User: The target is a Colicin D immunity protein domain-containing protein from Pseudomonas.

Target sequence: MDETISSYMILIKGYLAGAYSLERFSELYFELFKNEQSPLFEEAYGILDKLFGDLDAFTTNERLLQSDPDYYLGAEQVRHCIWCAYEALKGC

Starting minibinder: NLEQEIFDLLKRLVEAKKKGDEEEILETKEKLRKAMKKFAKENGLKSRELHEIRKALYDYIDIALQ

Structure prediction before any mutation:
Amino acid sequence: MDETISSYMILIKGYLAGAYSLERFSELYFELFKNEQSPLFEEAYGILDKLFGDLDAFTTNERLLQSDPDYYLGAEQVRHCIWCAYEALKGC
Amino acid sequence: NLEQEIFDLLKRLVEAKKKGDEEEILETKEKLRKAMKKFAKENGLKSRELHEIRKALYDYIDIALQ
């Protein structure tokens, strides 16, 4: 398994197991992905970029959640997106 | 055009961050992300290329704030 992909999967698995808050996970994920320079497959970049966007769309602001429900994500939706990213990365 | 829209949204985001206006920050980030996806689609950019552009924009924003 690619060492870089393993790093993302370890981080995600820790969050899914309850090791840290969603806010803390997002901070760690943003730093890891913003500094990503590894020669990953295009599909892997797509998965990581989608998760980046999902975390960026997270809000607890109810007005925003209702203003564009196809874009903004609540905490339950974001947790599901994180799980989906983990499952997708396993196929890499 | 789309490039100008992205530039305008970038300026708007910087100003919102300076004010600490969290709702404006989130709304502007939404619009910027949508515009960047459209830009990448129209120009045939690969995910790595889009990532590098997005990274550069966020780095610029960080510099512009302090």
């Amino acid at each position: 398994m690619d060492e870089t992909i393993s790093s993302y999967m370890i981080l995600i698995k820790g969050y899914l197991a309850g090791a840290y808050s969603l806010e803390r996970f997002s901070e760690l994920y943003f730093e890891l992905f913003k500094n990503e320079q590894s020669p990953l497959f295009e599909e892997a970049y797509g998965i990581l970029d989608k998760l980046f966007g999902d975390l960026d769309a997270f809000t607890t602001n109810e007005r925003l959640l209702q203003s564009d429900p196809d874009y903004y994500l609540g905490a339950e939706q974001v947790r599901h997106c994180i799980w989906c990213a983990y499952e997708a990365l396993k196929g890499c | 055009n789309l490039e100008q829209e992205i530039f305008d949204l970038l300026k708007r985001l910087v100003e919102a961050k300076k004010k600490g206006d969290e709702e404006e920050i989130l709304e502007t980030k939404e619009k910027l992300r949508k515009a960047m996806k459209k830009f990448a689609k129209e120009n045939g950019l690969k995910s790595r290329e889009l990532h590098e552009i997005r990274k550069a924009l966020y780095d610029y924003i960080d510099i512009a704030l302090q």

The effect of each mutation is inferred from predicted structures, so structures and outcomes alike are computed, not measured.

Should the binder mutations E to R at position 30 and S to P at position 47 be avoided?

Reply: No, they boost predicted binding, and this mutant becomes the working design. The starting binder has no reliable placement on the target. Now R30, in helix 2, forms a salt bridge with target D68 and lies against Y71 and Y72, while P47, in helix 3, rests on target E42, Y45 and G46. Either mutation could be responsible.

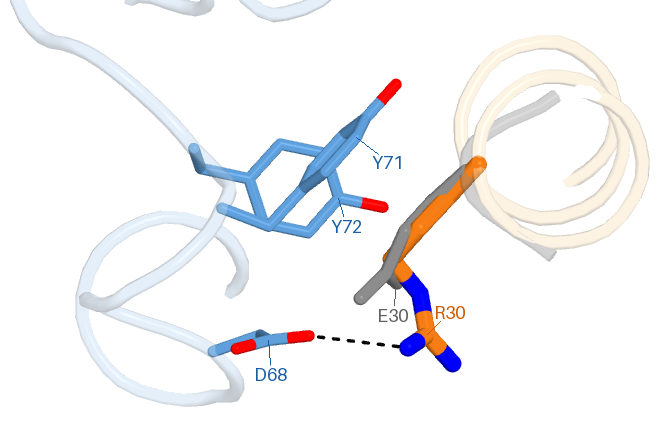
E to R at position 30, with the old side chain gray, the new one orange, and target D68, Y71 and Y72 blue. Each close-up shows one of several predicted models, with close polar atoms joined by dashes; the text follows the consensus of the predictions, so the two can differ.

User: Indicate whether L to Q at position 26 with K to A at position 55 raises, lowers or preserves binding.

Reply: The pair raises predicted binding, and both are kept. In helix 2, Q26 retains leucine's contact with target L64 and adds hydrogen bonds to T59 and, through backbone, Y72. In helix 3, A55 removes a positive charge near target K34, which may also help.

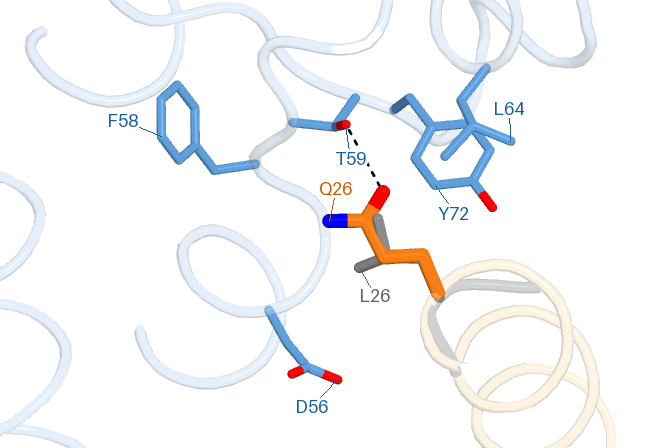
L to Q at position 26, with target T59, L64 and Y72.

User: Is Y to E at position 58 an improvement on the working design?

Reply: No, it is a predicted step backward. Y58, in helix 3, leans on target K34 and F52, whereas glutamate finds no lasting partner. Binder R33 also loses its salt bridge to target D49.

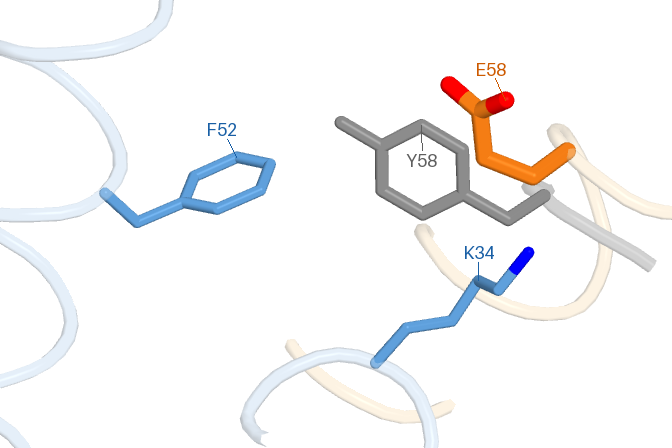
Y to E at position 58, with target K34 and F52.

User: What would you anticipate from E to I at position 27 with K to W at position 34?

Reply: Essentially no change in predicted binding, so the working design stays. Both helix 2 positions trade polar contacts for packing. I27 meets target L64 instead of hydrogen bonding to Y72, and W34 meets target Y71 instead of pairing with D68.

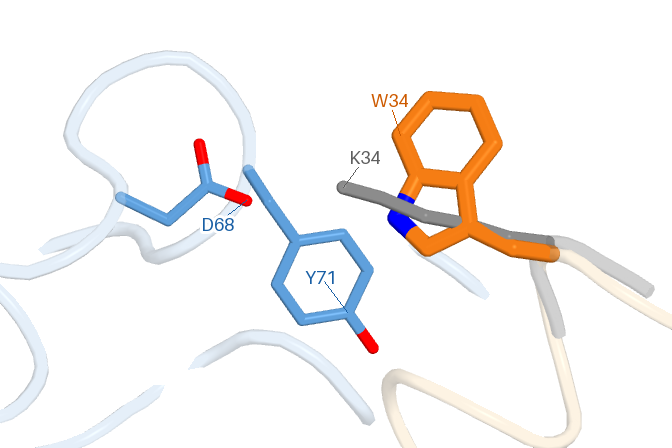
K to W at position 34, with target D68 and Y71.

User: Is binding lower or higher after E to I at position 27 alone?

Reply: Higher in the prediction, and I27 is carried forward. Its hydrophobic contact with target L64 apparently outweighs the hydrogen bonds to Y72 lost from binder positions 26 and 27. This suggests that W34 cancels the benefit in the previous mutant.

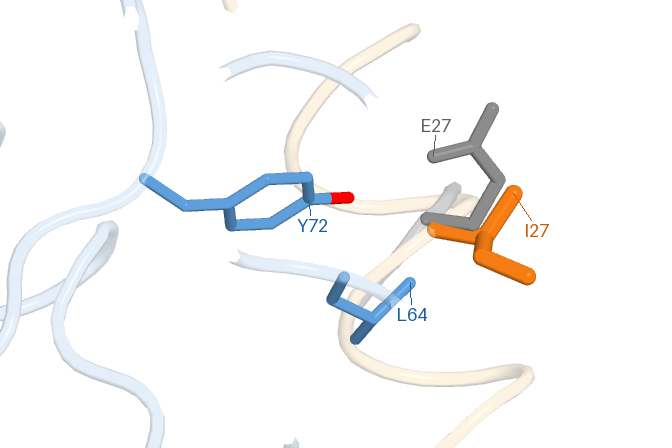
E to I at position 27, with target L64 and Y72.

User: Would R to H at position 54 hurt how the binder sticks?

Reply: Yes, it is predicted to hurt. R54, in helix 3, makes a salt bridge to target D49 and lies against F52. Here the shorter, mostly neutral histidine only grazes D49.

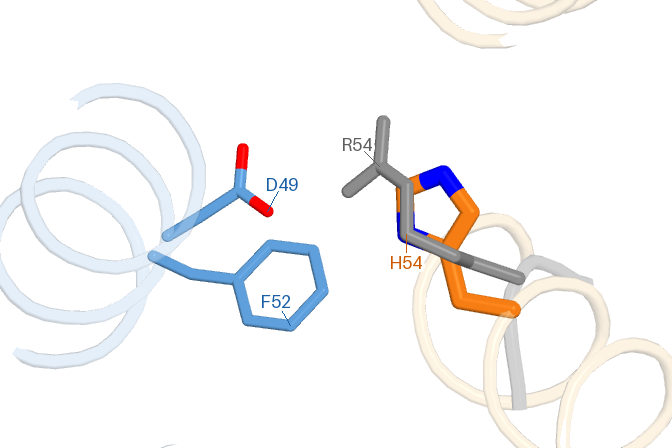
R to H at position 54, with target D49 and F52.

User: Should Y to K at position 58 be avoided?

Reply: In this working design, yes: predicted binding drops sharply. Lysine loses the ring's contact with target F52 and puts a positive charge beside target K34. Binder K29, R30 and K46 lose packing too.

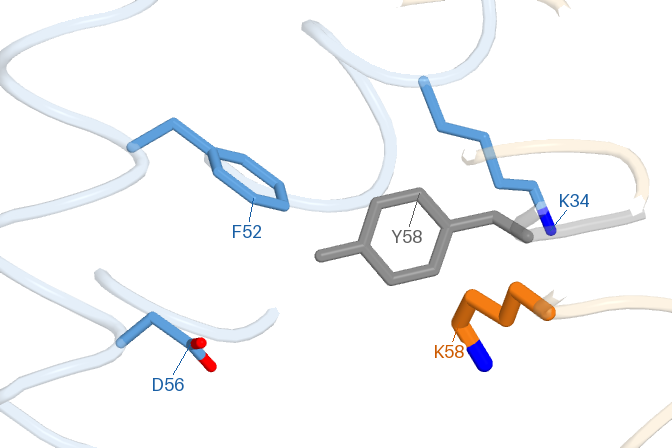
Y to K at position 58, with target K34, F52 and D56.

User: Does A to V at position 35 with R to H at position 54 raise, lower or preserve binding?

Reply: It lowers predicted binding greatly. H54 holds neither of arginine's target partners, D49 and F52. The drop exceeds that of H54 alone, suggesting an added cost from V35 in helix 2, but neither alanine nor valine there steadily touches the target, so the reason is unclear.

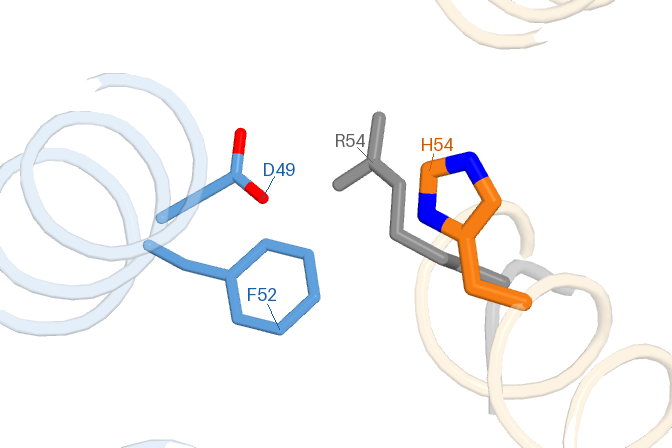
R to H at position 54, with target D49 and F52.

User: Does K to L at position 34 with R to L at position 48 improve on the working design?

Reply: No, it is predicted to be a setback. L34 cannot keep the salt bridge to target D68. L48, in helix 3, still touches target Y45 but gives up a backbone hydrogen bond to E42. Either loss could matter.

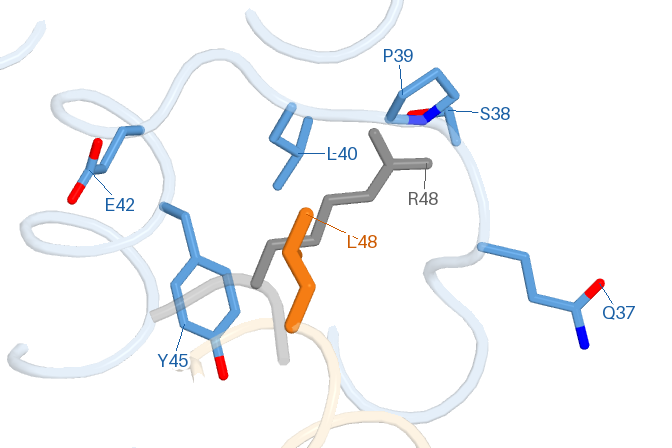
R to L at position 48, with target E42 and Y45.

User: What outcome would you expect from K to Y at position 29 with R to Q at position 33?

Reply: A steep predicted decline, with no dependable placement of the binder. In helix 2, K29 and R33 pair with target D56 and D49, respectively. Removing both positive charges probably spoils the match to this acidic surface.

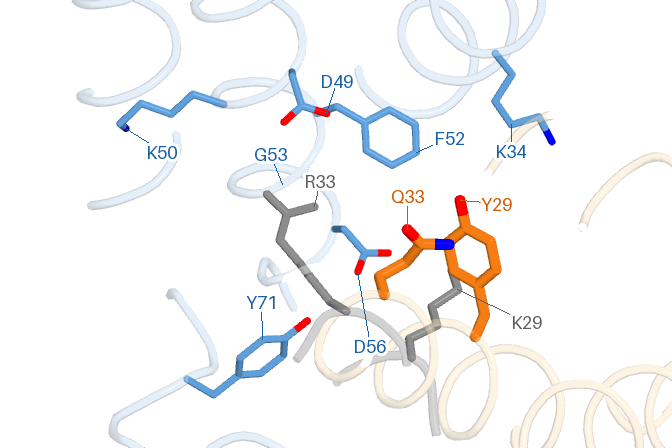
K to Y at position 29 and R to Q at position 33, with target D49, G53 and D56.

User: Is binding lower or higher after R to H at position 33 with H to F at position 51?

Reply: Much higher, as modelled, and both join the working design. H33 leaves target D49 and G53 for Y71. In helix 3, F51 gives up histidine's hydrogen bond to the backbone of target E36, keeps F33 and Y45, and adds packing against E36, L40 and L48. A phenyl ring plausibly suits this largely hydrophobic pocket, though neither mutation is tried alone.

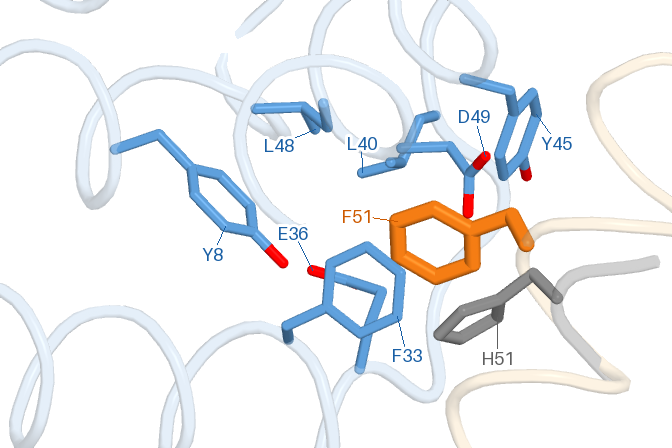
H to F at position 51, with target F33, E36, L40, Y45 and L48.

User: Would A to Y at position 55 hurt binding?

Reply: Yes, it is predicted to hurt badly. A55 sits against target F33. Tyrosine instead lies on target K34 and hydrogen bonds to its backbone, while binder Y58 loses its own contact with that lysine. The larger ring may crowd its neighbor.

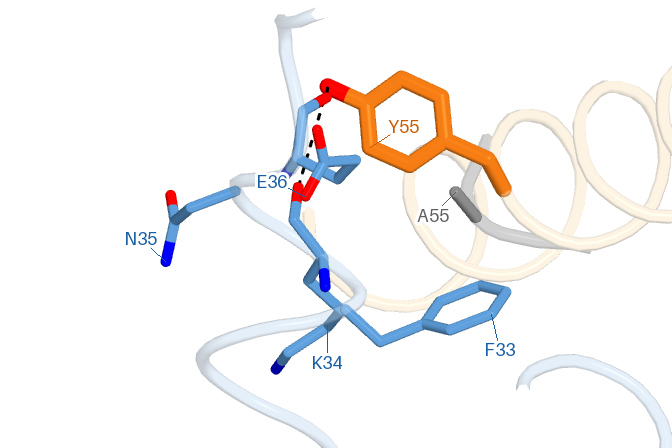
A to Y at position 55, with target F33 and K34.

User: Should K to W at position 29 be avoided?

Reply: Yes, predicted binding falls steeply. Tryptophan still touches target D56 but cannot form lysine's salt bridge, suggesting that charge matters more than bulk here. Binder F51 also loses contact with target L40.

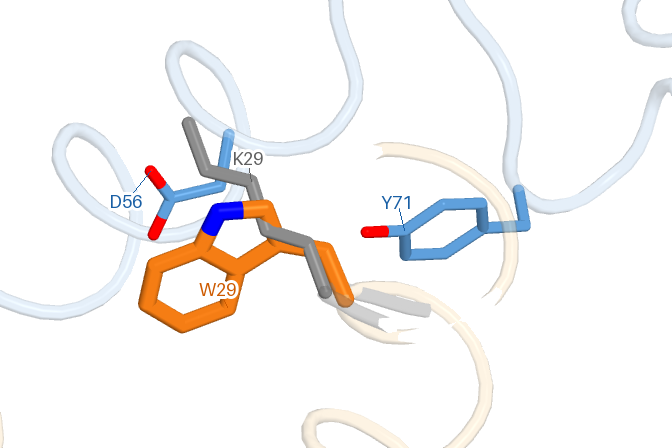
K to W at position 29, with target D56 and Y71.

User: Indicate whether R to M at position 54 with Y to A at position 58 raises, lowers or preserves binding.

Reply: It lowers predicted binding severely, leaving no convincing bound arrangement. Methionine cannot reproduce R54's salt bridge to target D49. Alanine is probably too short to replace Y58, which touches target K34 and F52 and hydrogen bonds to D56.

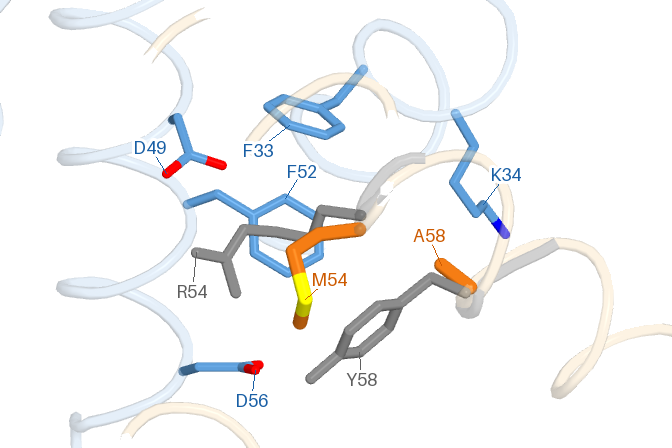
R to M at position 54 and Y to A at position 58, overlaid on the working design's pose, with target K34, D49, F52 and D56.

User: Is P to I at position 47 with D to E at position 62 an improvement?

Reply: No, it is a large predicted step backward. Their own contacts do not explain it: I47 still meets target Y45, and E62, in helix 3, still pairs with target K34 near E31. Binder F51, R54 and Y58 each lose some packing, so the helix may sit differently.

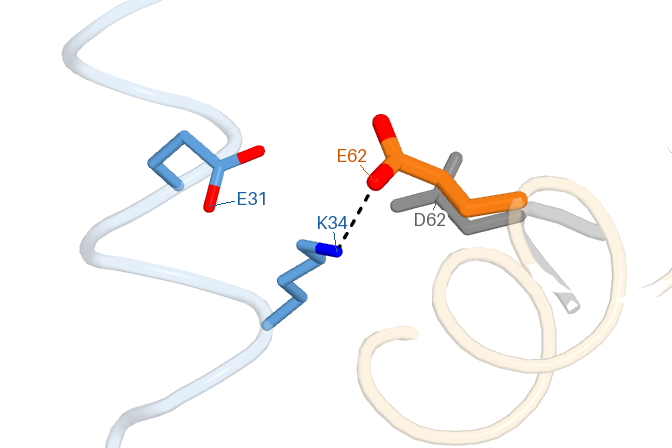
D to E at position 62, with target E31 and K34.

User: What would you anticipate from K to E at position 29 with R to H at position 30?

Reply: A large decline in predicted binding. E29 replaces the salt bridge to target D56 with like charges side by side. H30 keeps target D68, Y71 and Y72, but its salt bridge to D68 becomes a hydrogen bond. Both mutations probably weaken the charge match.

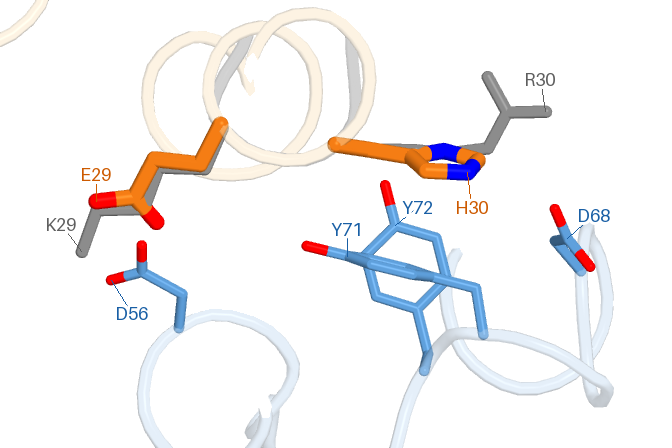
K to E at position 29 and R to H at position 30, with target D56, D68, Y71 and Y72.

User: Is binding lower or higher after R to H at position 54 together with Y to K at position 58?

Reply: Predicted binding is higher, and both are kept. H54 holds target F33 and F52, with a hydrogen bond to D49 replacing the salt bridge. K58 loses target D56 but keeps K34 and F52 and gains F30, presumably using its long carbon chain. Each mutation alone hurts in an earlier working design, so the reversal may reflect their pairing, the arrival of binder H33 and F51, or both.

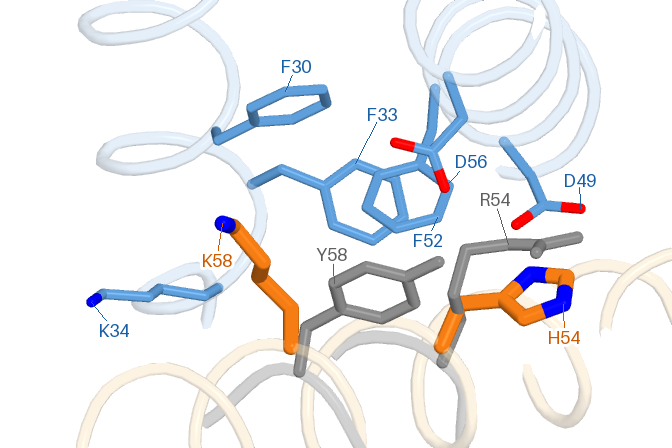
R to H at position 54 and Y to K at position 58, with target F30, F33, K34, D49 and F52.

User: Would R to Q at position 12 hurt binding?

Reply: No, it has no real predicted effect, and it is not adopted. Position 12 lies in helix 1, where neither side chain makes lasting contact with the target.

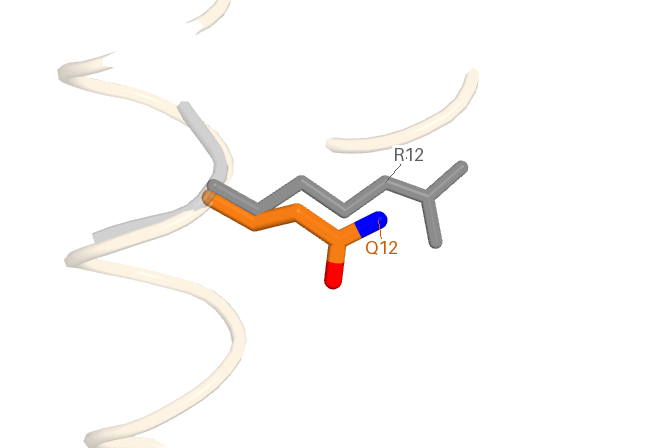
R to Q at position 12, with no target residue near enough to draw.

User: Should H to Y at position 33 with F to R at position 51 be avoided?

Reply: Yes, predicted binding drops sharply, and the binder's placement becomes uncertain. Arginine would bring a charge into F51's pocket among target F33, Y45 and L48, and tyrosine may fit less well than H33 against target Y71. Their effects cannot be separated.

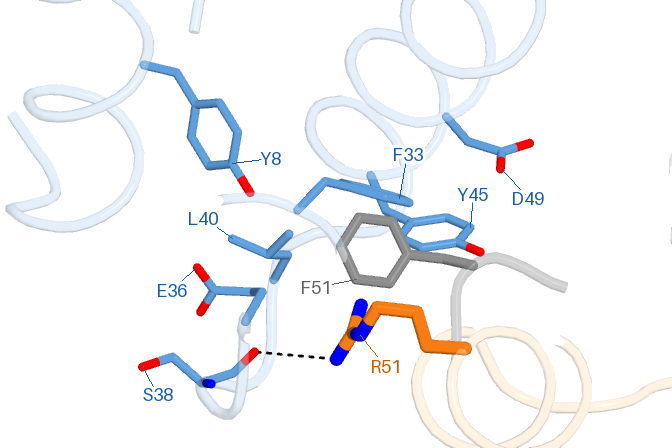
F to R at position 51, with target F33, Y45 and D49.

User: Which design comes out best overall?

Reply: The current working design, whose predicted binding is far better than the start's. It carries Q26, I27, R30, H33, P47, F51, H54, A55 and K58.

Final sequence: NLEQEIFDLLKRLVEAKKKGDEEEIQITKRKLHKAMKKFAKENGLKPRELFEIHAALKDYIDIALQ

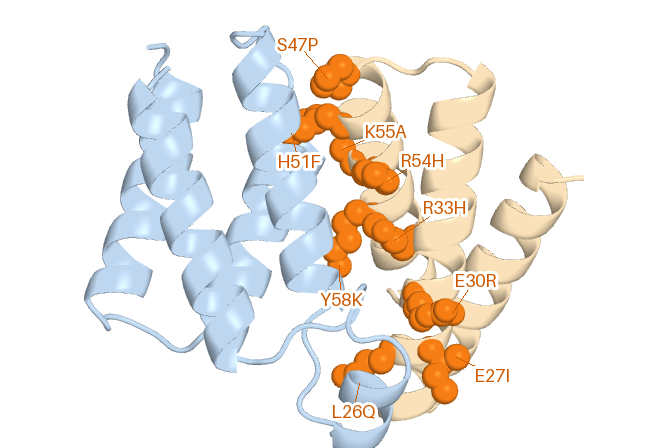
The final complex, with the target pale blue, the binder pale orange, and side chains that differ from the start as orange spheres.

User: What does this target want from a binder?

Reply: Along binder helix 2, the predictions favor positive side chains facing target acids: K29 for D56, and R30 and K34 for D68. Around them, polar Q26 bonds to target T59, hydrophobic I27 covers target L64, H33 meets target Y71, and E23 pairs with target R63.

Along helix 3, they favor close packing: aromatic F51 among target F33, Y45 and L48, P47 and R48 on target Y45, and a small residue at 55. H54 and K58 together cover target F30, F33 and F52, and D62 pairs with target K34.

They disfavor losing the positive charge at binder position 29, a bulky ring at 55 and an acid at 58, and probably a charge at 51. Positions 54 and 58 are best judged together and in context, since the same mutations can lower or raise predicted binding depending on their neighbors.